Mutations in a minibinder designed against Csm2

The target, CRISPR system Cms protein Csm2 from Bryobacterales (possibly a single domain of it): MSAPISQGRTGAQGPPNAGPGKSPLPEVKYHDNNGKLRPELLDEEAMQVGKALADAGLESAQLRRFYGDVLSLRRRFEIRSAGMEPDKQESVFADILPEFRMLRAKAFYANKRSEKILPAVMKDFIQRHVNAVKNAKDFLAFCRHFEAVVAYHYAFAKK

The starting minibinder, 81 residues long: MTKKELLKKKSHLLKELKNAKNKEELISLVDSFIDEVESNKFFYDGDGFFFDDDDDDEFFYDEIYEDILELVKEKIKREKQ

The two are predicted to dock like this:
Amino acid sequence: MSAPISQGRTGAQGPPNAGPGKSPLPEVKYHDNNGKLRPELLDEEAMQVGKALADAGLESAQLRRFYGDVLSLRRRFEIRSAGMEPDKQESVFADILPEFRMLRAKAFYANKRSEKILPAVMKDFIQRHVNAVKNAKDFLAFCRHFEAVVAYHYAFAKK
Amino acid sequence: MTKKELLKKKSHLLKELKNAKNKEELISLVDSFIDEVESNKFFYDGDGFFFDDDDDDEFFYDEIYEDILELVKEKIKREKQ
Repeated sequence: MSAPISQGRTGAQGPPNAGPGKSPLPEVKYHDNNGKLRPELLDEEAMQVGKALADAGLESAQLRRFYGDVLSLRRRFEIRSAGMEPDKQESVFADILPEFRMLRAKAFYANKRSEKILPAVMKDFIQRHVNAVKNAKDFLAFCRHFEAVVAYHYAFAKK
Repeated sequence: MTKKELLKKKSHLLKELKNAKNKEELISLVDSFIDEVESNKFFYDGDGFFFDDDDDDEFFYDEIYEDILELVKEKIKREKQ
């Protein structure tokens, strides 16, 4: 075990992620300091999330249910914002934001109802992104990230 | 809703979109379609939300919406010309 903050797997290092404490989930950050989408978000961070969800026993059907809800919101955003200048698209996102934030309530309810069906790590994944997404740009980045997470989860999940 | 029913509704929507006169009509038609499709995806088992069904068809839904979005974008682009 290396010094201080790193908690990588001793003796068997997976993808590096110096996330806080005991959480298997990476910190949420969509864009670099120049406002560009971080490549790590779509690759090693999505892989880390996908594996954490699979290891917790989350089945593909349950993950895809939440992903389907996110895709539905993206479709509404894309249709309503079509043809708009970028600065006007934020008012469209503001209109869907309440429904987006409802995903947190859905995750908390499902987790309370059955930890087996919706593990706490999945609830935490949803909560972190509902907390982090502030605008349309963040929302679209989250959609890309979630797509990659679904793909990696499929690769690691037993069912 | 069966895949056959969804394809029939998609076909009807595409015809309506082609005849739509402005962006507001396009949005209203697609919003109504999304609402109808999403209301048929929900179900309850007596304890509230239920997440264990039909999600394996998301790629089928993606194909449906890809065609719809393409037509909407084409109509908006042509209207600006």

The site is mostly helical and rich in arginine. In the starting model, binder D31, D35 and D62 form salt bridges with target R80, R76 and R75, respectively, while binder V30, L69 and V72 gather around target I79. Every structure here is computed, and each change in binding is a prediction that no measurement has confirmed. Each mutant is made from the current lead, the best binder so far, and compared with it.

Does F50->K make the binder–target association less stable? No, it is predicted to become more stable, and this mutant becomes the current lead. F50, on the binder's second strand, only grazes target R65, and the lysine has no lasting contact. Direct contacts therefore do not explain the gain, though lysine may suit a position with little packing better than a hydrophobic ring does.

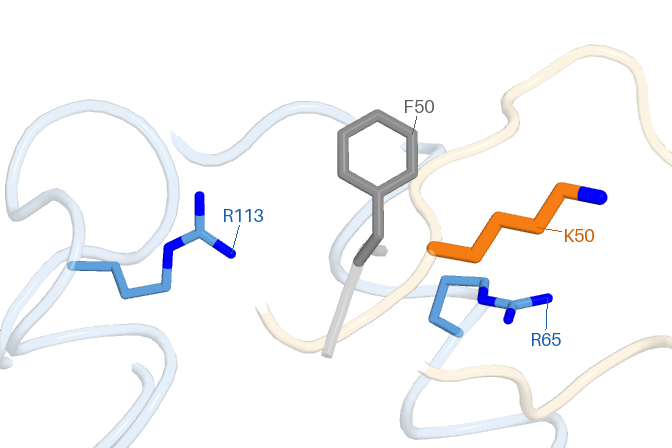
F50->K near target R65 and R113, with the old side chain in gray, the new one in orange and target residues in blue. These views use one predicted model apiece and draw its polar contacts as dashes; the text counts only contacts that most of the models share.

What is your best estimate: does K41->N/D52->E strengthen, weaken or preserve binding? It weakens it, by this prediction. K41, in the binder's second helix, lies near the like charge of target R75, and binder loop residue D52 has no regular partner. Removing a repulsion might be expected to help, yet the mutant cannot be placed reliably on the target. Neither mutation can be singled out.

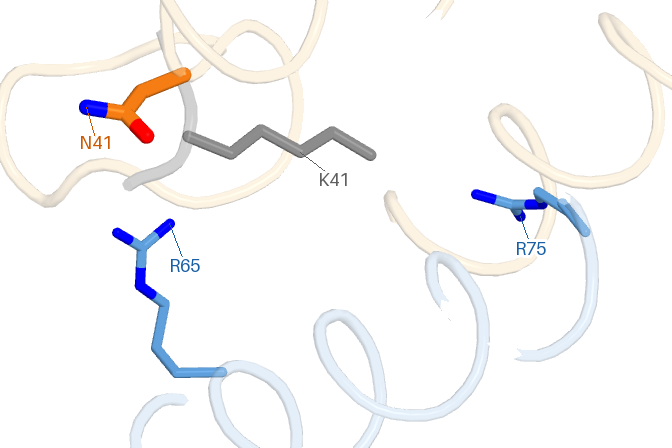
K41->N with target R65 and R75, the mutant laid onto the earlier design's pose.

True or false: the F42->E mutant and the current lead bind about equally? False; the mutant is predicted to bind worse. F42, on the binder's first strand, brushes target R65. Glutamate finds no steady partner despite its complementary charge, and a salt bridge that the current lead makes between binder E38 and target R75 disappears. The ring may help position this part of the binder.

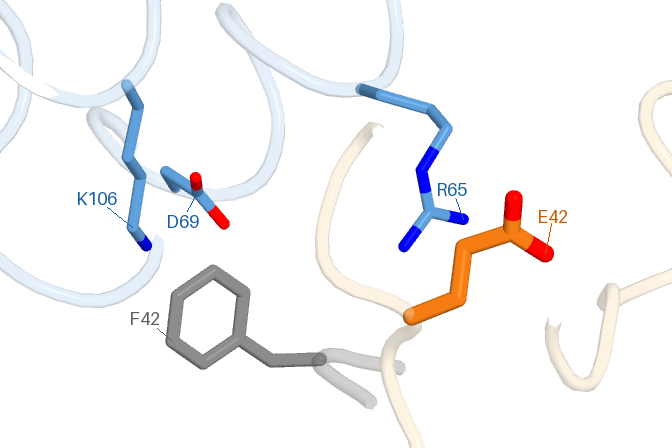
F42->E with target R65, D69 and K106.

Does the D62->A mutant lose or gain affinity relative to the current lead? It loses predicted affinity. D62, in the binder's third helix, forms a salt bridge with target R75, and with alanine the model settles on no dependable arrangement. A methyl group cannot pair with arginine, so the missing carboxylate is the likely cause.

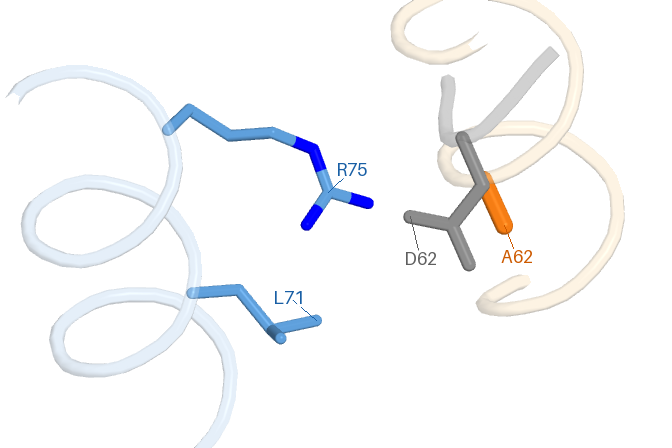
D62->A with target L71 and R75.

How does E38->P/D52->N compare with the current lead? It is expected to underperform. E38, in the binder's second helix, pairs with target R75, while binder D52 has no stable contact. The mutant's placement is uncertain. Proline lacks a backbone amide hydrogen and may disrupt the helix, although its effect cannot be separated from that of the loop mutation.

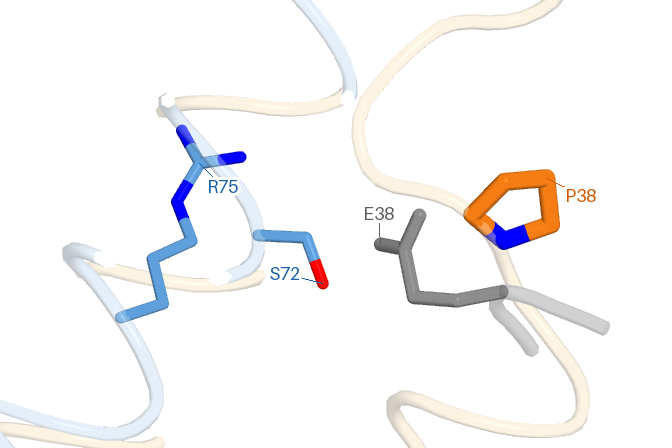
E38->P with target S72 and R75.

Does V72->I improve complementarity at the interface? No, modelled binding worsens. Both valine and isoleucine rest against target I79 from the binder's third helix. The unchanged partner offers no explanation, but the added carbon may be awkward in a space that valine already fills.

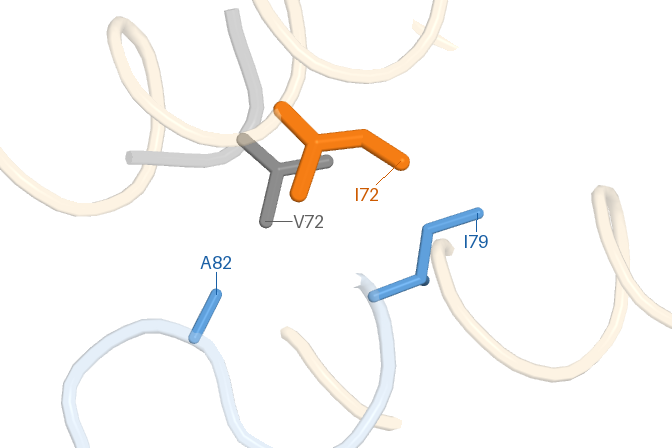
V72->I with target I79 and A82.

Does I34->V make the association less stable? Yes, it is predicted to be far less stable. I34, in the binder's second helix, lies against target R76, and the valine mutant has no trustworthy bound position. Arginine offers a hydrocarbon stem as well as a charge, and isoleucine's extra reach may be needed to cover that stem or to support the binder's own fold.

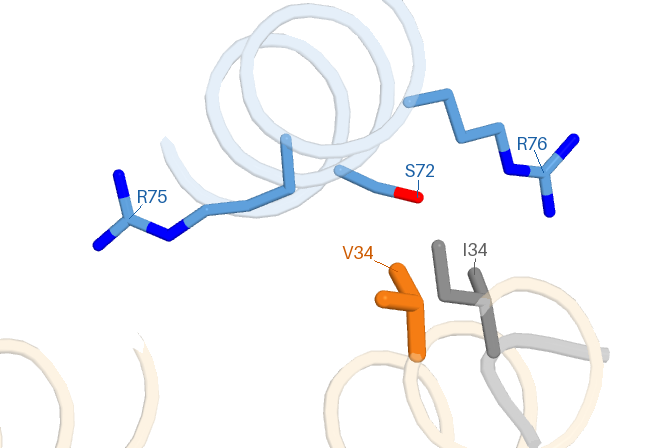
I34->V with target S72, R75 and R76.

Would you expect K50->W/D53->W to strengthen, weaken or preserve binding? It weakens it, by the computed estimate. Neither binder K50 on the second strand nor D53 in the following loop has a persistent contact. Afterward, W50 leans on target R65, while W53 lies against target R64 and forms a backbone hydrogen bond to it. These additions do not explain the loss, but they show that extra contacts need not make a better design.

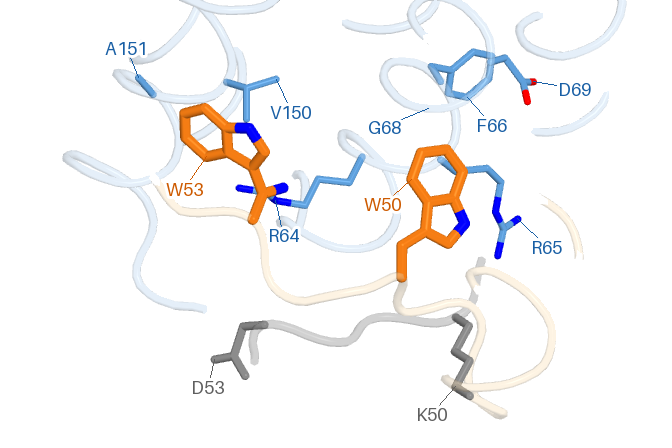
K50->W/D53->W with target residues including R64, R65 and F66, the old binder laid onto the new pose.

True or false: the F49->V/F51->M mutant binds about as well as the current lead? False; its predicted binding is worse. On the binder's second strand, position 49 has no steady partner in either design, and position 51 trades a glancing touch on target Q62 for one on R65. Such faint contacts explain little, though one or both rings may help organize the strand.

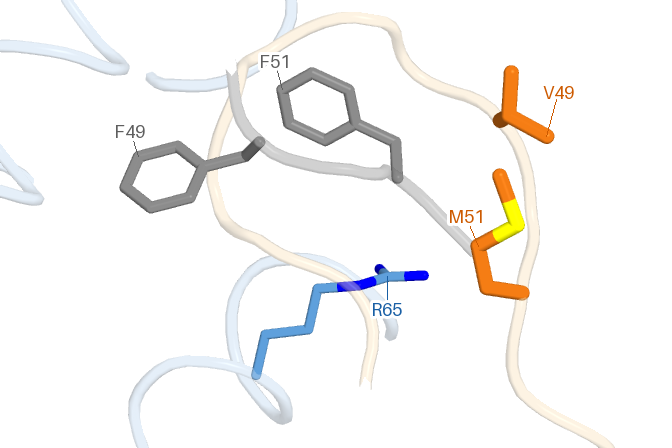
F49->V/F51->M with target R65, the old binder laid onto the new pose.

Is affinity lost or gained with F49->L/D53->N? It is lost, according to the prediction. Neither binder F49 in the strand nor D53 in the loop holds on to the target in the current lead, and the mutant yields no convincing complex. The contacts leave the loss unexplained, and either mutation could be responsible.

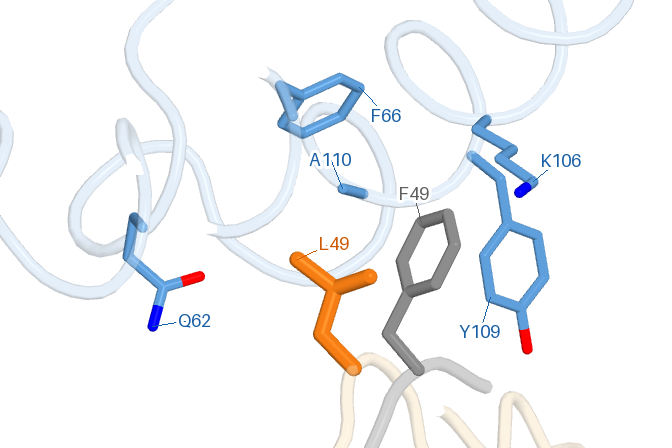
F49->L with target Q62, F66, K106, Y109 and A110.

How does V72->M fare against the current lead? It probably underperforms, going by the model. Methionine keeps valine's contact with target I79. Elsewhere, binder D31 gains packing against target R80, and binder D55 gains packing and a salt bridge with target R64, without a net benefit. Since isoleucine also does worse here, this third-helix position seems to prefer a compact side chain.

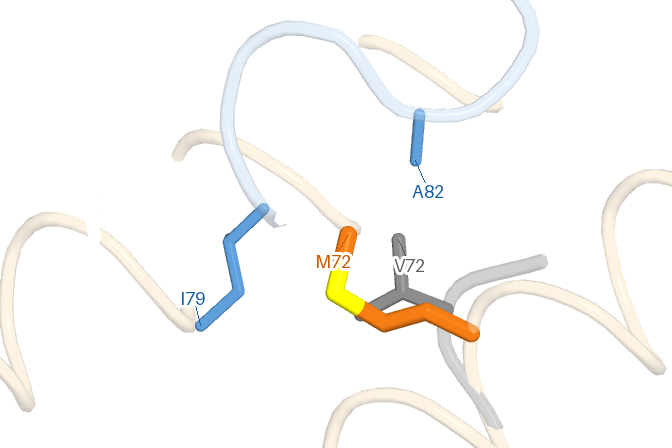
V72->M with target I79 and A82.

Does E38->R improve complementarity with the target? No, predicted binding is about the same, and the current lead stays. This second-helix position gives up its salt bridge with target R75. The new arginine sits near the like charge of target R76 but pairs with target E99. The new pairing may offset the costs, which suggests that an acid is not essential here.

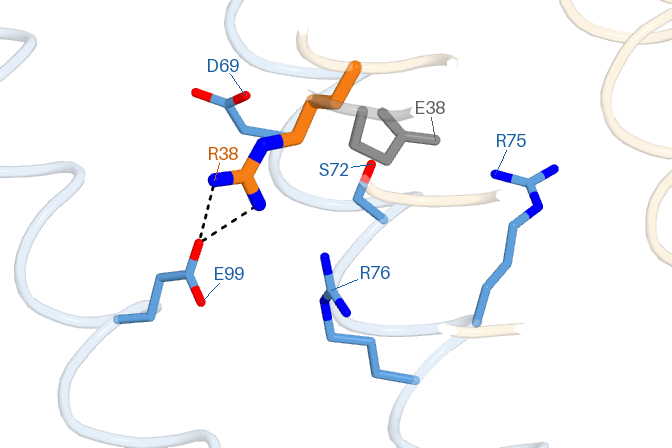
E38->R with target D69, S72, R75, R76 and E99.

Does L69->M/I76->A destabilize the association? Yes, the computed association is less stable. Both positions lie in the binder's third helix. M69 retains leucine's packing against target E78 and I79, whereas A76 no longer reaches target A82 as isoleucine does. That lost hydrophobic contact is a plausible cause, but neither mutation is tested alone.

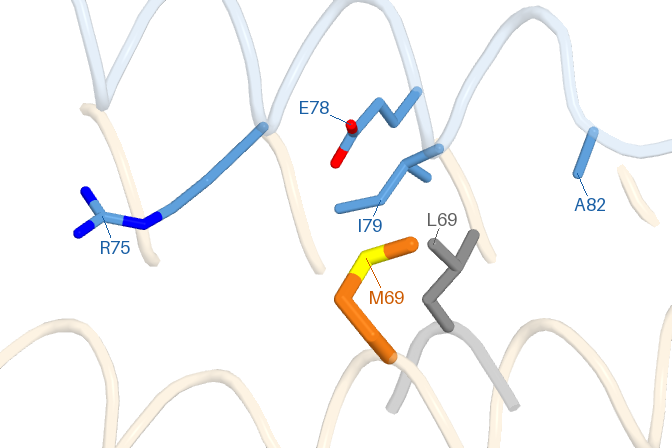
L69->M with target R75, E78, I79 and A82.

By your estimate, does D47->K/D52->A strengthen, weaken or preserve binding? It strengthens predicted binding greatly, and this mutant becomes the current lead. Both positions are in binder loops. Residue 47 exchanges a faint contact with target R113 for one with I117, and residue 52 remains without a steady partner.

The larger differences lie elsewhere: binder F42 now meets target A61, binder F51 meets target S60, and binder D56 forms a salt bridge with target R64, while the bridge from binder E38 to target R75 is lost. Removing acids from this very acidic stretch may let the strands and loops settle differently. The credit belongs to the pair, since neither mutation is isolated.

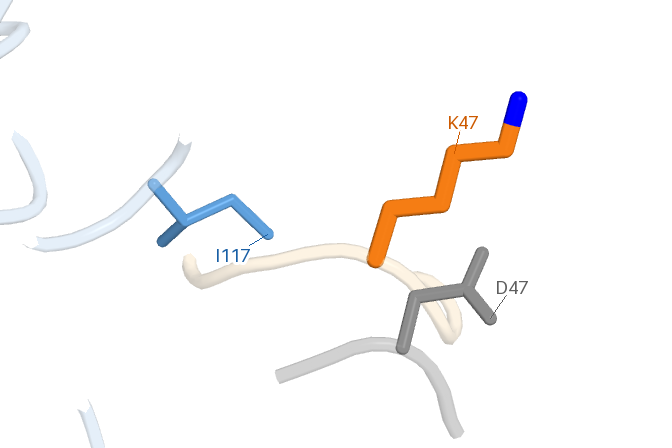
D47->K with target I117, the old binder laid onto the new pose.

True or false: the D55->E/E58->F mutant and the current lead bind about equally? False; the mutant is predicted to bind far worse. Binder loop position 55 has no lasting contact with either acid in place. E58, in the binder's third helix, lies against target R64, Y67 and L71 and forms a salt bridge with R64, whereas phenylalanine keeps only the packing with R64. Binder K41 also loses its like-charge approach to R64. The contacts point toward position 58, though this pair alone cannot establish that.

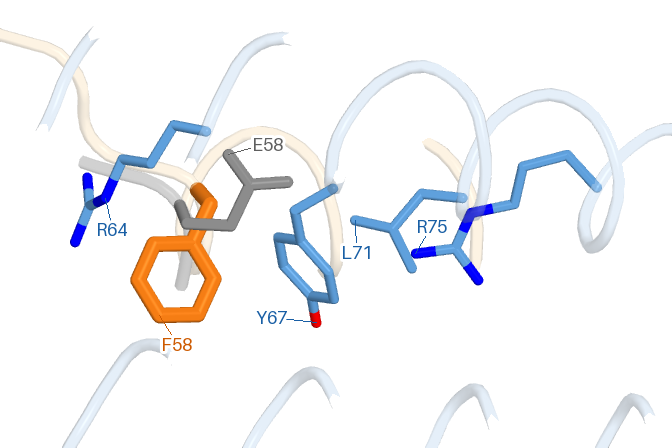
E58->F with target R64, Y67, L71 and R75.

Does E58->F on its own lose or gain affinity? It loses a great deal of predicted affinity, so it needs no help from D55->E to do harm. The binder shifts on the target, and of glutamate's partners the ring keeps only target Y67. Binder K23 and I34 lose their packing against target R80 and S72, respectively. Binder D55 gains a salt bridge with target R64, and binder K41 no longer sits near that arginine, but these changes do not compensate. Glutamate probably suits position 58 because it supplies both charge pairing and a slender packing surface.

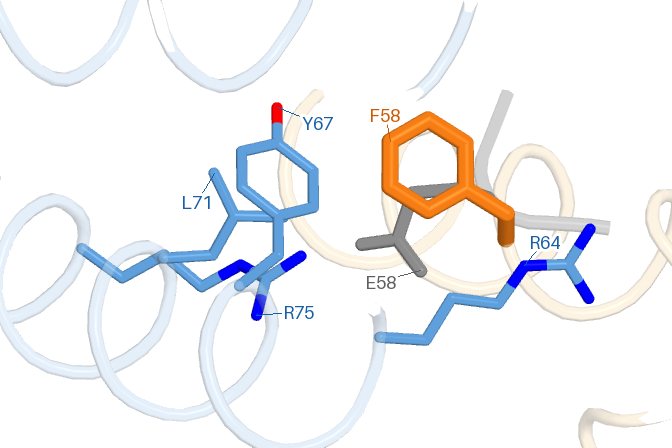
E58->F shown beside target R64, Y67, L71 and R75.

The best design overall carries D47->K/F50->K/D52->A and is predicted to bind far better than the starting design: MTKKELLKKKSHLLKELKNAKNKEELISLVDSFIDEVESNKFFYDGKGFKFADDDDDEFFYDEIYEDILELVKEKIKREKQ

Its interface is modelled with confidence. In this complex, binder K50 forms a salt bridge with target E59, and binder F49 lies against target R65 and makes a backbone hydrogen bond to target Q62.

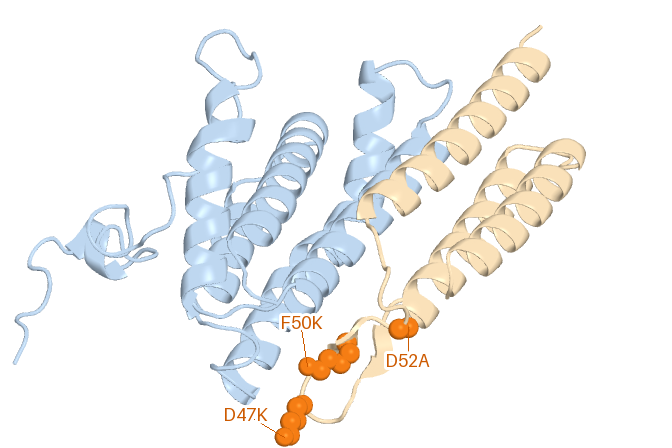
The whole final complex, with the target in pale blue, the binder in pale orange and the side chains that differ from the start as orange spheres.

The predictions favor a binder that meets this target's arginines with well-placed acids: binder D31 and D35 at the target's R76 and R80 patch, binder D62 at target R75, and binder D56 and E58 at target R64. Single mutations support the roles of D62 and especially E58, while the others rest on modelled contacts. Hydrophobic side chains of suitable size complete the helical face, with binder I34 against target S72 and R76, binder I27, V30, L69 and V72 around target I79, and binder I76 against target A82. The binder's aromatic F42, F49 and F51 cover the target from S60 to R65.

Negative charge is not favored everywhere: the preferred binder has lysine at 50, and lysine at 47 together with alanine at 52. The predictions argue against shortening binder I34, enlarging V72, removing the charge of D62, turning F42 into glutamate or replacing E58 with phenylalanine. With less certainty, because the mutations come in pairs, they also discourage proline in the second helix, trimming I76, replacing the second strand's F49 and F51, and adding tryptophans at 50 and 53.